# Fitting a minibinder to proteasome assembly chaperone 3

The chemical problem at this site was how to cover a largely hydrophobic sheet while also accommodating the polar backbone and charged residues around its rim. The target was proteasome assembly chaperone 3 from Schistosomatidae, possibly a single domain of it, and the binder was a 90-residue helical miniprotein.

Target sequence: MNLPAVFKSTLELPVAGFTVTVVQIEFSDHLMVLISRNGMIGDIVLSQKSNLPTVNGHVSHDLDTRTLFGPDKLNTCLITRLITKILDTSKTILVSTDFKEEICFSDTQLICDVLKNIRST

Starting binder: MSEEERKQKAKRDFVERFNSGGEPSEEEVEKNIAANIALLMAIMDKVKRPELSPEEIVERTIEKLRVITDDEELIEEIREGLLEVLRRIS

The two are predicted to dock like this:
Amino acid sequence: MNLPAVFKSTLELPVAGFTVTVVQIEFSDHLMVLISRNGMIGDIVLSQKSNLPTVNGHVSHDLDTRTLFGPDKLNTCLITRLITKILDTSKTILVSTDFKEEICFSDTQLICDVLKNIRST
Amino acid sequence: MSEEERKQKAKRDFVERFNSGGEPSEEEVEKNIAANIALLMAIMDKVKRPELSPEEIVERTIEKLRVITDDEELIEEIREGLLEVLRRIS
């Protein structure tokens, strides 16, 4: 069994006005992303692509998201959906966040830029 | 108590193991990140391998966690916390 690849980076979110630690752990079949402001134990949201054919003949690329641990929070689910779309990976993604603030698309894009740099190296 | 309430209480109890109250120090933040990662790995294992016992999941998680930290005291605290959480939500 190969050990997972672990990467850790710190990122300032200019619109939100705080710094997060972004941790990525990549396994063969899934990706874990922790976005931590304060090192608190956060919620856990799973995201995976749906490949089920639609009745209209299109192949669906919809994202199925669900909270595995913690309350269903719109903020964590939205961040998870955005990350999954931007990274464009077939792997299942787990995302955990420990902040209550909604972050805008531009800050989410910066997080994804960090995650993309990890994947390209 | 509903299953959802049980899961929420188990989460709170796990969080309280690693939060000292108030603003965490830098050292506490690093330890909590390790605990968070361990929880993510354990929950994913439970989803992917529902047949595994809490004990099996915890040991699998601890093996991977040693890549991230060599703090044996922290590892044992995480082991105890994960086992409690997984038993309560199984």

The binder's second helix lay across the sheet, with the first and third helices alongside. Each round tested one mutation on the best design so far, called the reference. All structures and outcomes here came from computation, with no affinities measured.

## Round 1: p.Val67Ile

Binder Val67, in helix 3, packed against target Leu3. The mutation was predicted to leave binding about as it was, so the reference stood. Isoleucine kept that contact and reached target Pro4, but the extra carbon apparently added little.

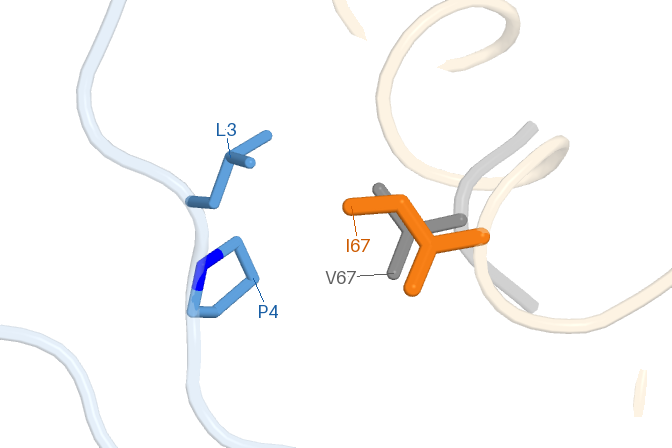
The p.Val67Ile site with target Leu3 and Pro4, showing the old side chain in gray, the new one in orange and target residues in blue. Only one of the repeated predictions is pictured each time, with dashes for its possible hydrogen bonds; the text goes by what most predictions agree on, which may be fewer bonds.

## Round 2: p.Lys11Leu

Binder Lys11, in helix 1, rested on target Phe69. The leucine form performed better than the reference in the prediction and replaced it. Leucine still touched Phe69, binder Gln8 and Val15 joined it there, and Gln8 gained a hydrogen bond to the backbone of target Leu68. An uncharged side chain probably suited the aromatic ring better.

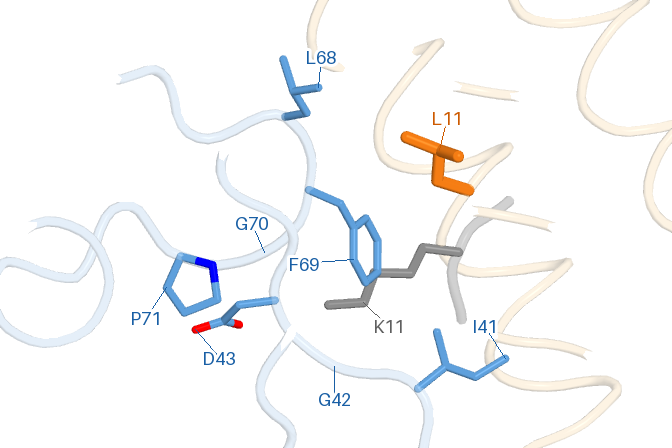
The p.Lys11Leu site with the target's Ile41–Asp43 and Leu68–Pro71 stretches.

## Round 3: p.Leu11Phe

The new binder Leu11 packed on target Phe69. Phenylalanine was predicted to benefit binding further and was carried forward. It kept the same partner, while binder Ile43 gained contacts with target Ile44 and Leu94. The larger ring may have improved the seating of the surrounding hydrophobic cluster.

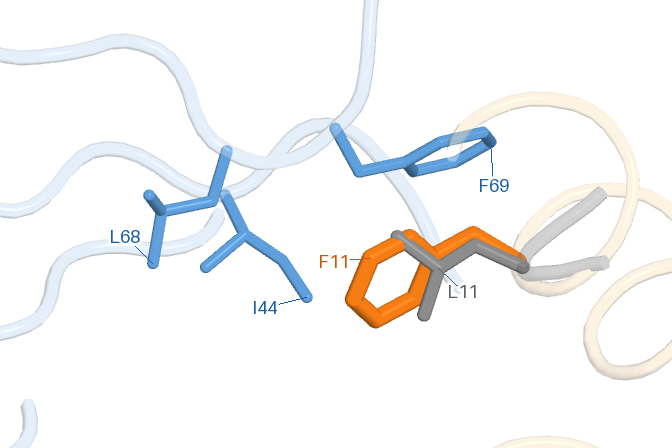
The p.Leu11Phe site with target Ile44, Leu68 and Phe69.

## Round 4: p.Pro24Ala

Binder Pro24, in the loop before helix 2, only grazed target Asn38, Gly39 and Met40. With alanine in place, predicted binding was far weaker, and proline stayed. Alanine made no lasting contact, and binder Lys48 lost a hydrogen bond to target Thr92. Proline's rigidity may have mattered more than its contacts by holding the loop in shape.

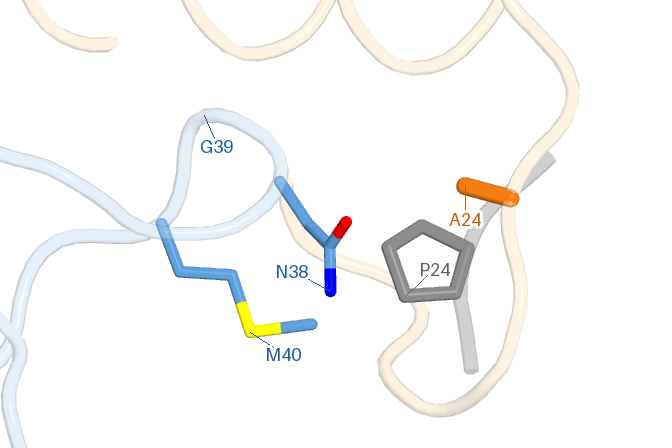
The p.Pro24Ala site with target Asn38, Gly39 and Met40.

## Round 5: p.Ala35Lys

Binder Ala35, in helix 2, lay just within reach of target Ile41. The mutation strengthened predicted binding and became part of the reference. Lysine had no stable target partner, but binder Phe11 gained target Ile41 and Ile44, and binder Phe18 gained target Met40, while a few other contacts lapsed. The benefit was presumably indirect, perhaps a small shift of helix 1.

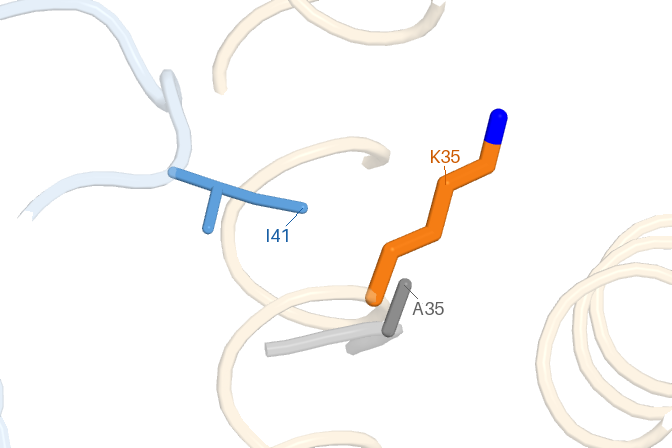
The p.Ala35Lys site with target Ile41.

## Round 6: p.Ile33Leu

Binder Ile33, in helix 2, packed on target Thr21 and Ser36. The leucine form was computed to perform worse than the reference and was dropped. It only brushed those residues and target Leu34. Since the two side chains are isomers, the position of the branch probably decided the fit.

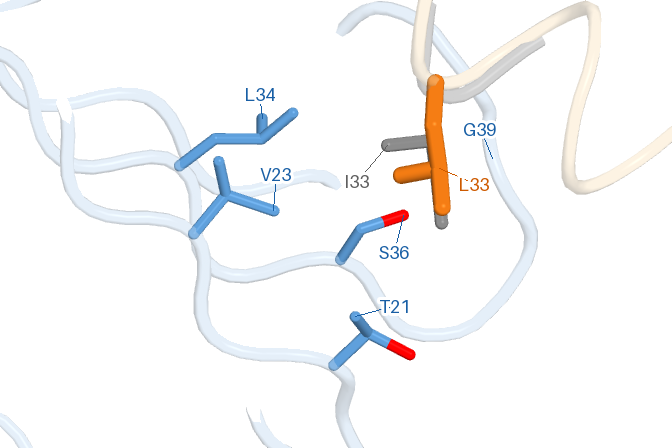
The p.Ile33Leu site with target Thr21, Val23, Leu34, Ser36 and Gly39.

## Round 7: p.Asn36Ser

Binder Asn36, in helix 2, packed on target Leu34 and Ile41 and hydrogen-bonded to the backbone of target Gly39 and Met40. Serine was predicted to be detrimental and was not kept. It retained the packing but bonded to Gly39 and Ile41, while binder Phe11 and Phe18 lost contacts with this loop. The shorter side chain seemingly held the loop less favorably.

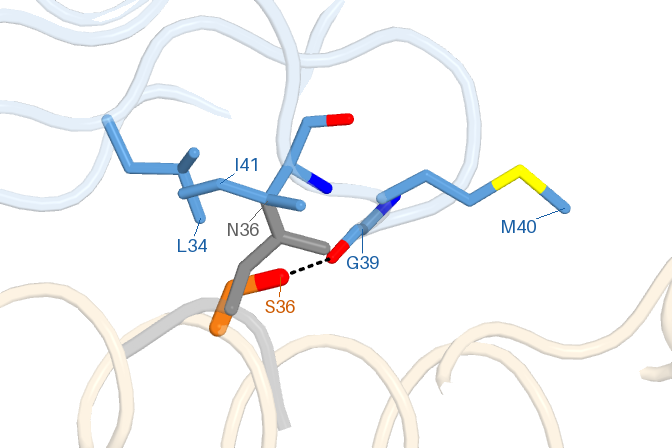
The p.Asn36Ser site with target Leu34, Gly39, Met40 and Ile41.

## Round 8: p.Lys7Tyr

Binder Lys7, in helix 1, made marginal contact with target Phe69. With tyrosine there, modelled binding was weaker, so lysine remained. The ring merely skimmed target Leu68, and binder Gln8 and Ile43 lost Phe69. The added bulk may have disturbed its neighbors without finding a pocket.

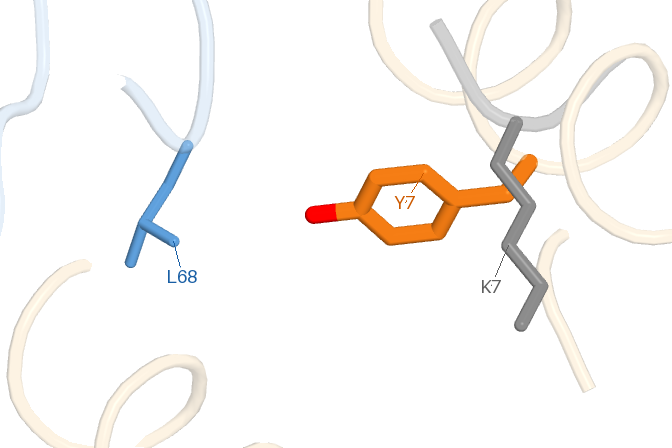
The p.Lys7Tyr site with target Leu68.

## Round 9: p.Asn36Gly

This mutation removed the side chain of binder Asn36, which bonded to the target's Gly39–Met40 backbone. It sharply weakened predicted binding and was discarded. Glycine made neither hydrogen bond and scarcely reached target Ile41. Lost anchoring, and possibly a less stable helix, could explain the drop.

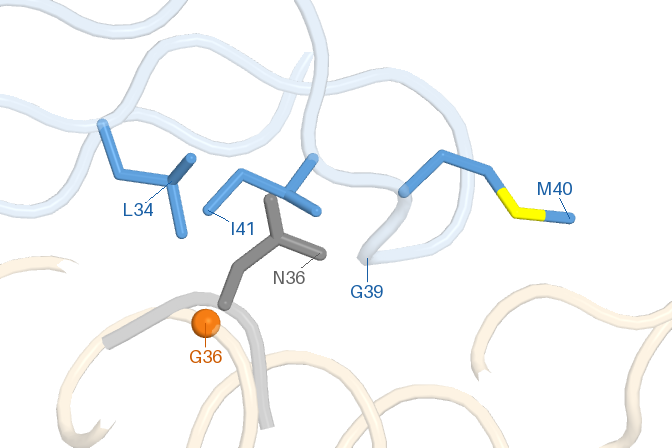
The p.Asn36Gly site with target Leu34, Gly39, Met40 and Ile41.

## Round 10: p.Phe18Ile

Binder Phe18, in helix 1, covered target Met40 and Ile41. The isoleucine form fared worse than the reference in the model and was set aside. It touched only Ile41, suggesting that the ring's reach was needed to span both residues.

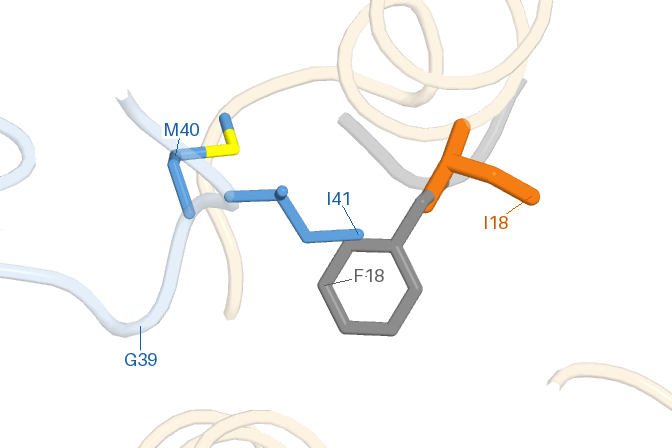
The p.Phe18Ile site with target Gly39, Met40 and Ile41.

## Round 11: p.Gln8Glu

Binder Gln8, in helix 1, packed on target Phe69 and hydrogen-bonded to the backbone of target Leu68 and Gly70. Glutamate was predicted to be neutral for binding, and the reference was unchanged. It made no persistent target contact, so glutamine's bonds at this edge probably contributed little overall.

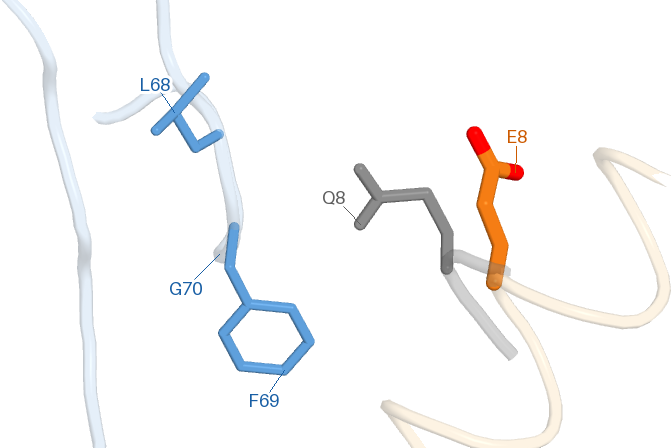
The p.Gln8Glu site with target Leu68, Phe69 and Gly70.

## Round 12: p.Phe14Ile

Binder Phe14, in helix 1, leaned on target Ile41. With isoleucine in place, computed binding was much weaker, and phenylalanine was retained. Isoleucine lost hold of the target, and binder Phe18 came off target Met40. The ring likely both covered Ile41 and supported its neighbors.

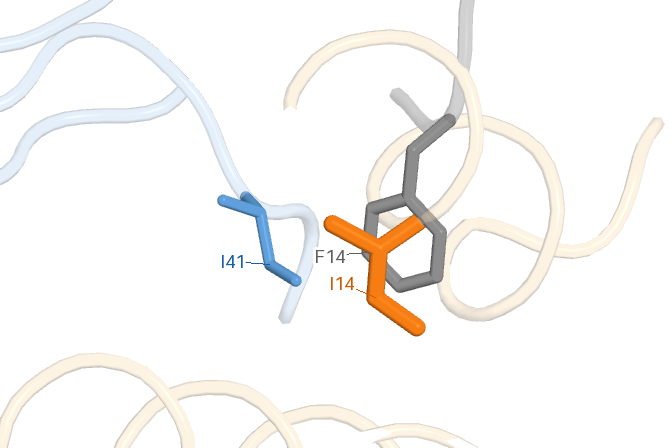
The p.Phe14Ile site with target Ile41.

## Round 13: p.Glu30Asp

Binder Glu30, in helix 2, formed a salt bridge with target Lys8. Shortening it left predicted binding essentially unchanged, and glutamate stayed. Aspartate made the same bridge, presumably because the flexible lysine could meet either acid.

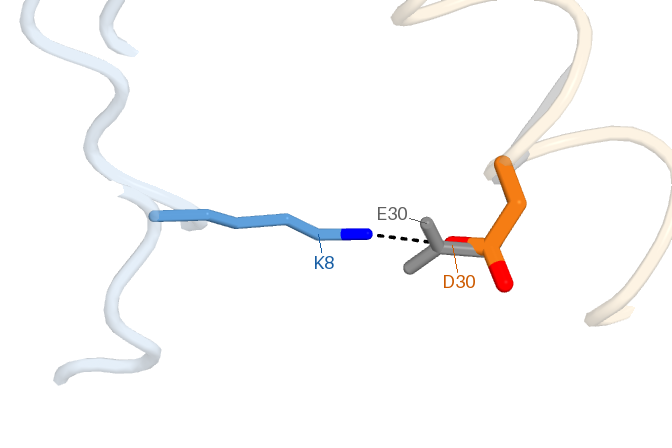
The p.Glu30Asp site with target Lys8.

## Round 14: p.Asn36Leu

Here binder Asn36, the partner of the target's Gly39–Met40 backbone, became a hydrocarbon of similar size. The leucine form was predicted to perform far worse and was rejected. It packed on target Leu34, Gly39, Met40 and Ile41 but could not hydrogen-bond. Together with serine and glycine, this suggested that polarity mattered most here, with asparagine's geometry fitting best.

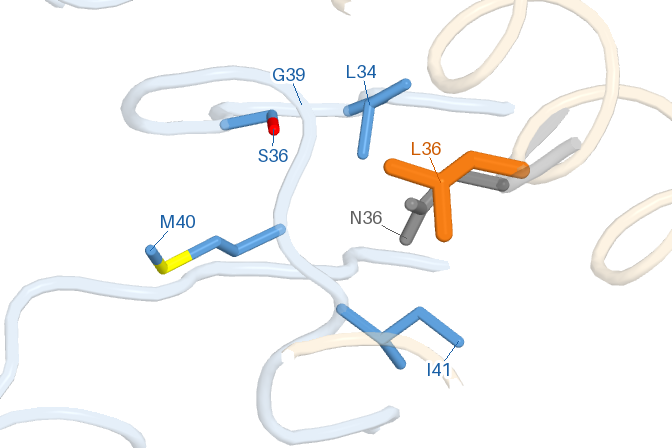
The p.Asn36Leu site with target Leu34, Ser36, Gly39, Met40 and Ile41.

## Round 15: p.Met44Asn

Binder Met44, in helix 2, packed on target His30, Leu46 and Leu94. Asparagine was expected to harm binding and was not adopted. It hydrogen-bonded to His30 and touched target Met32 but lost both leucines. The new bond apparently did not repay the lost hydrophobic cover.

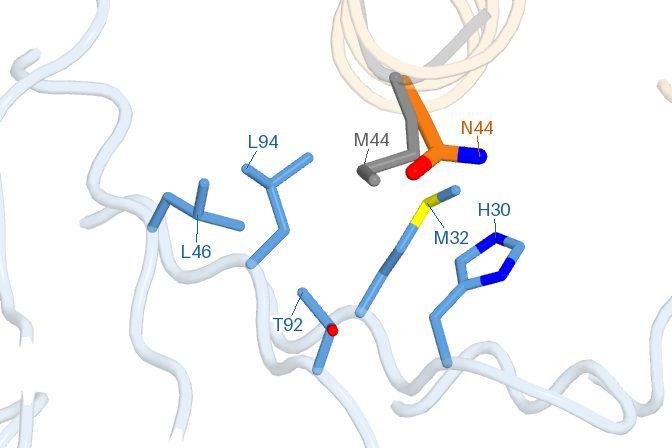
The p.Met44Asn site with target His30, Met32, Leu46, Thr92 and Leu94.

## Round 16: p.Leu40His

Binder Leu40, in helix 2, sat on target Met32, Ile44, Leu94 and Ser96. With histidine there, predicted binding was far weaker, so leucine remained. Histidine kept all those partners and added a hydrogen bond to Ser96. Burying a rigid, polar ring in this greasy patch probably cost more than the bond returned.

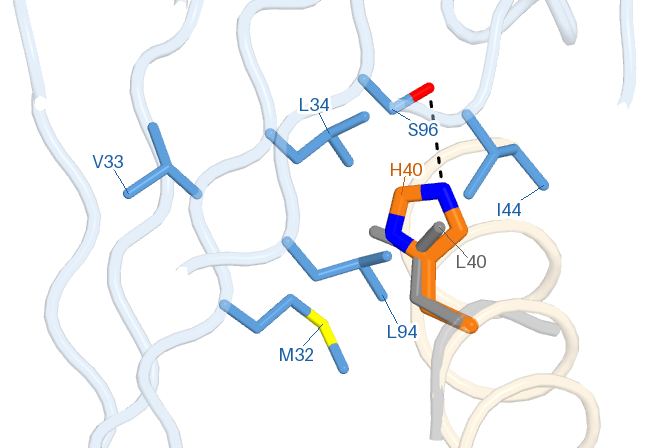
The p.Leu40His site with target Met32, Val33, Leu34, Ile44, Leu94 and Ser96.

## Round 17: p.Leu40Met

Binder Leu40, on that same patch around target Met32 and Leu94, next became methionine. This left modelled binding about level, and the reference held. Methionine gave up target Ile44 but reached target Leu34 and Val95. Unlike histidine, a flexible nonpolar chain seemed able to fill the space as well as leucine.

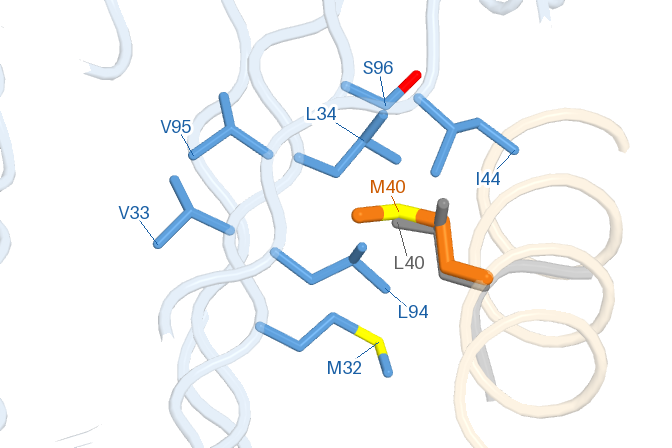
The p.Leu40Met site with target Met32, Val33, Leu34, Ile44, Leu94, Val95 and Ser96.

## Round 18: p.Asn19Lys

Binder Asn19, in helix 1, packed on target Met40 and hydrogen-bonded to the backbone of target Ile41. The lysine form did far worse than the reference in the prediction and was dropped. It still touched Met40, but the bond vanished and binder Phe18 lost both residues. The short amide had probably helped pin this loop.

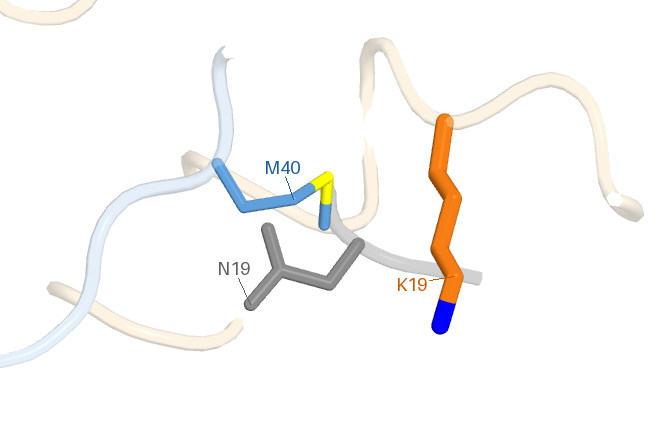
The p.Asn19Lys site with target Met40, with the old binder overlaid on the new pose.

## Round 19: p.Val15Leu

Binder Val15, in helix 1, packed against target Ile41. Leucine was predicted to be strongly detrimental, and valine stayed. Leucine still touched Ile41, but binder Phe11 lost that residue and binder Phe18 lost target Met40. The longer side chain may have crowded the cluster.

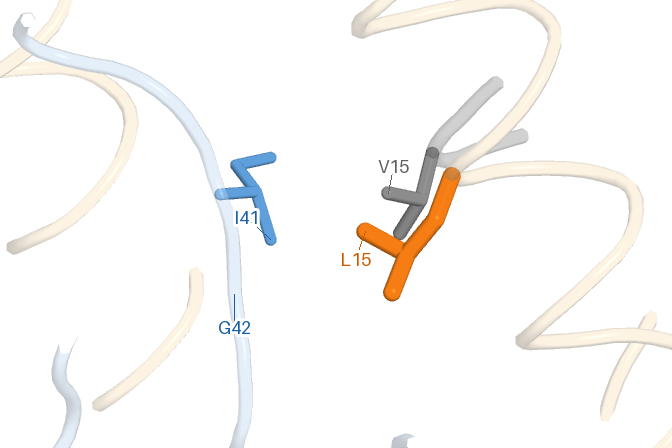
The p.Val15Leu site with target Ile41 and Gly42.

## The final design

The best design carried p.Lys11Phe, reached through leucine, and p.Ala35Lys. Its predicted binding was far better than the starting binder's, with a confidently modelled interface.

Final binder: MSEEERKQKAFRDFVERFNSGGEPSEEEVEKNIAKNIALLMAIMDKVKRPELSPEEIVERTIEKLRVITDDEELIEEIREGLLEVLRRIS

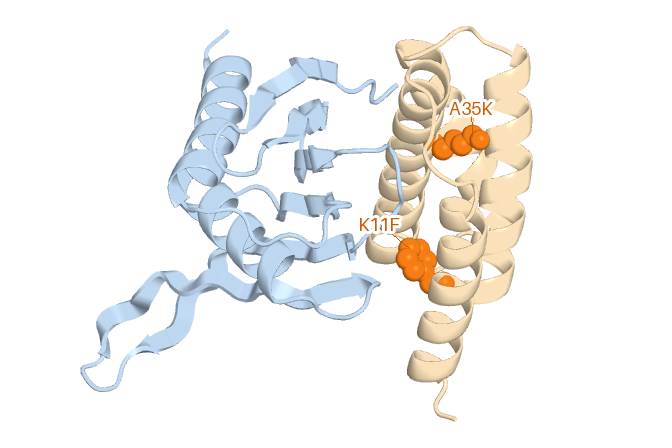
The whole final complex, with the target in pale blue, the binder in pale orange and side chains that differ from the start as orange spheres.

## What this target wants from a binder

At the target's Gly39–Ile41 loop, the predictions favored binder asparagines at 19 and 36 to bond with the backbone, phenylalanines at 14 and 18 for cover, and a compact valine at 15. Against target Phe69, they preferred phenylalanine at binder position 11 over leucine, and leucine over lysine.

Across the sheet, they favored nonpolar binder residues: isoleucine at 33, leucine or methionine at 40, and methionine at 44. Pro24 and Lys35 of the binder seemed to help indirectly. The rim was more forgiving, accepting either acid at binder position 30, glutamine or glutamate at 8, and valine or isoleucine at 67.

The changes to avoid, by these predictions, were trading hydrophobic packing on the sheet for a hydrogen bond, replacing the anchoring amides, shrinking the aromatic rings, removing the loop proline, and adding bulk at binder positions 7 or 15.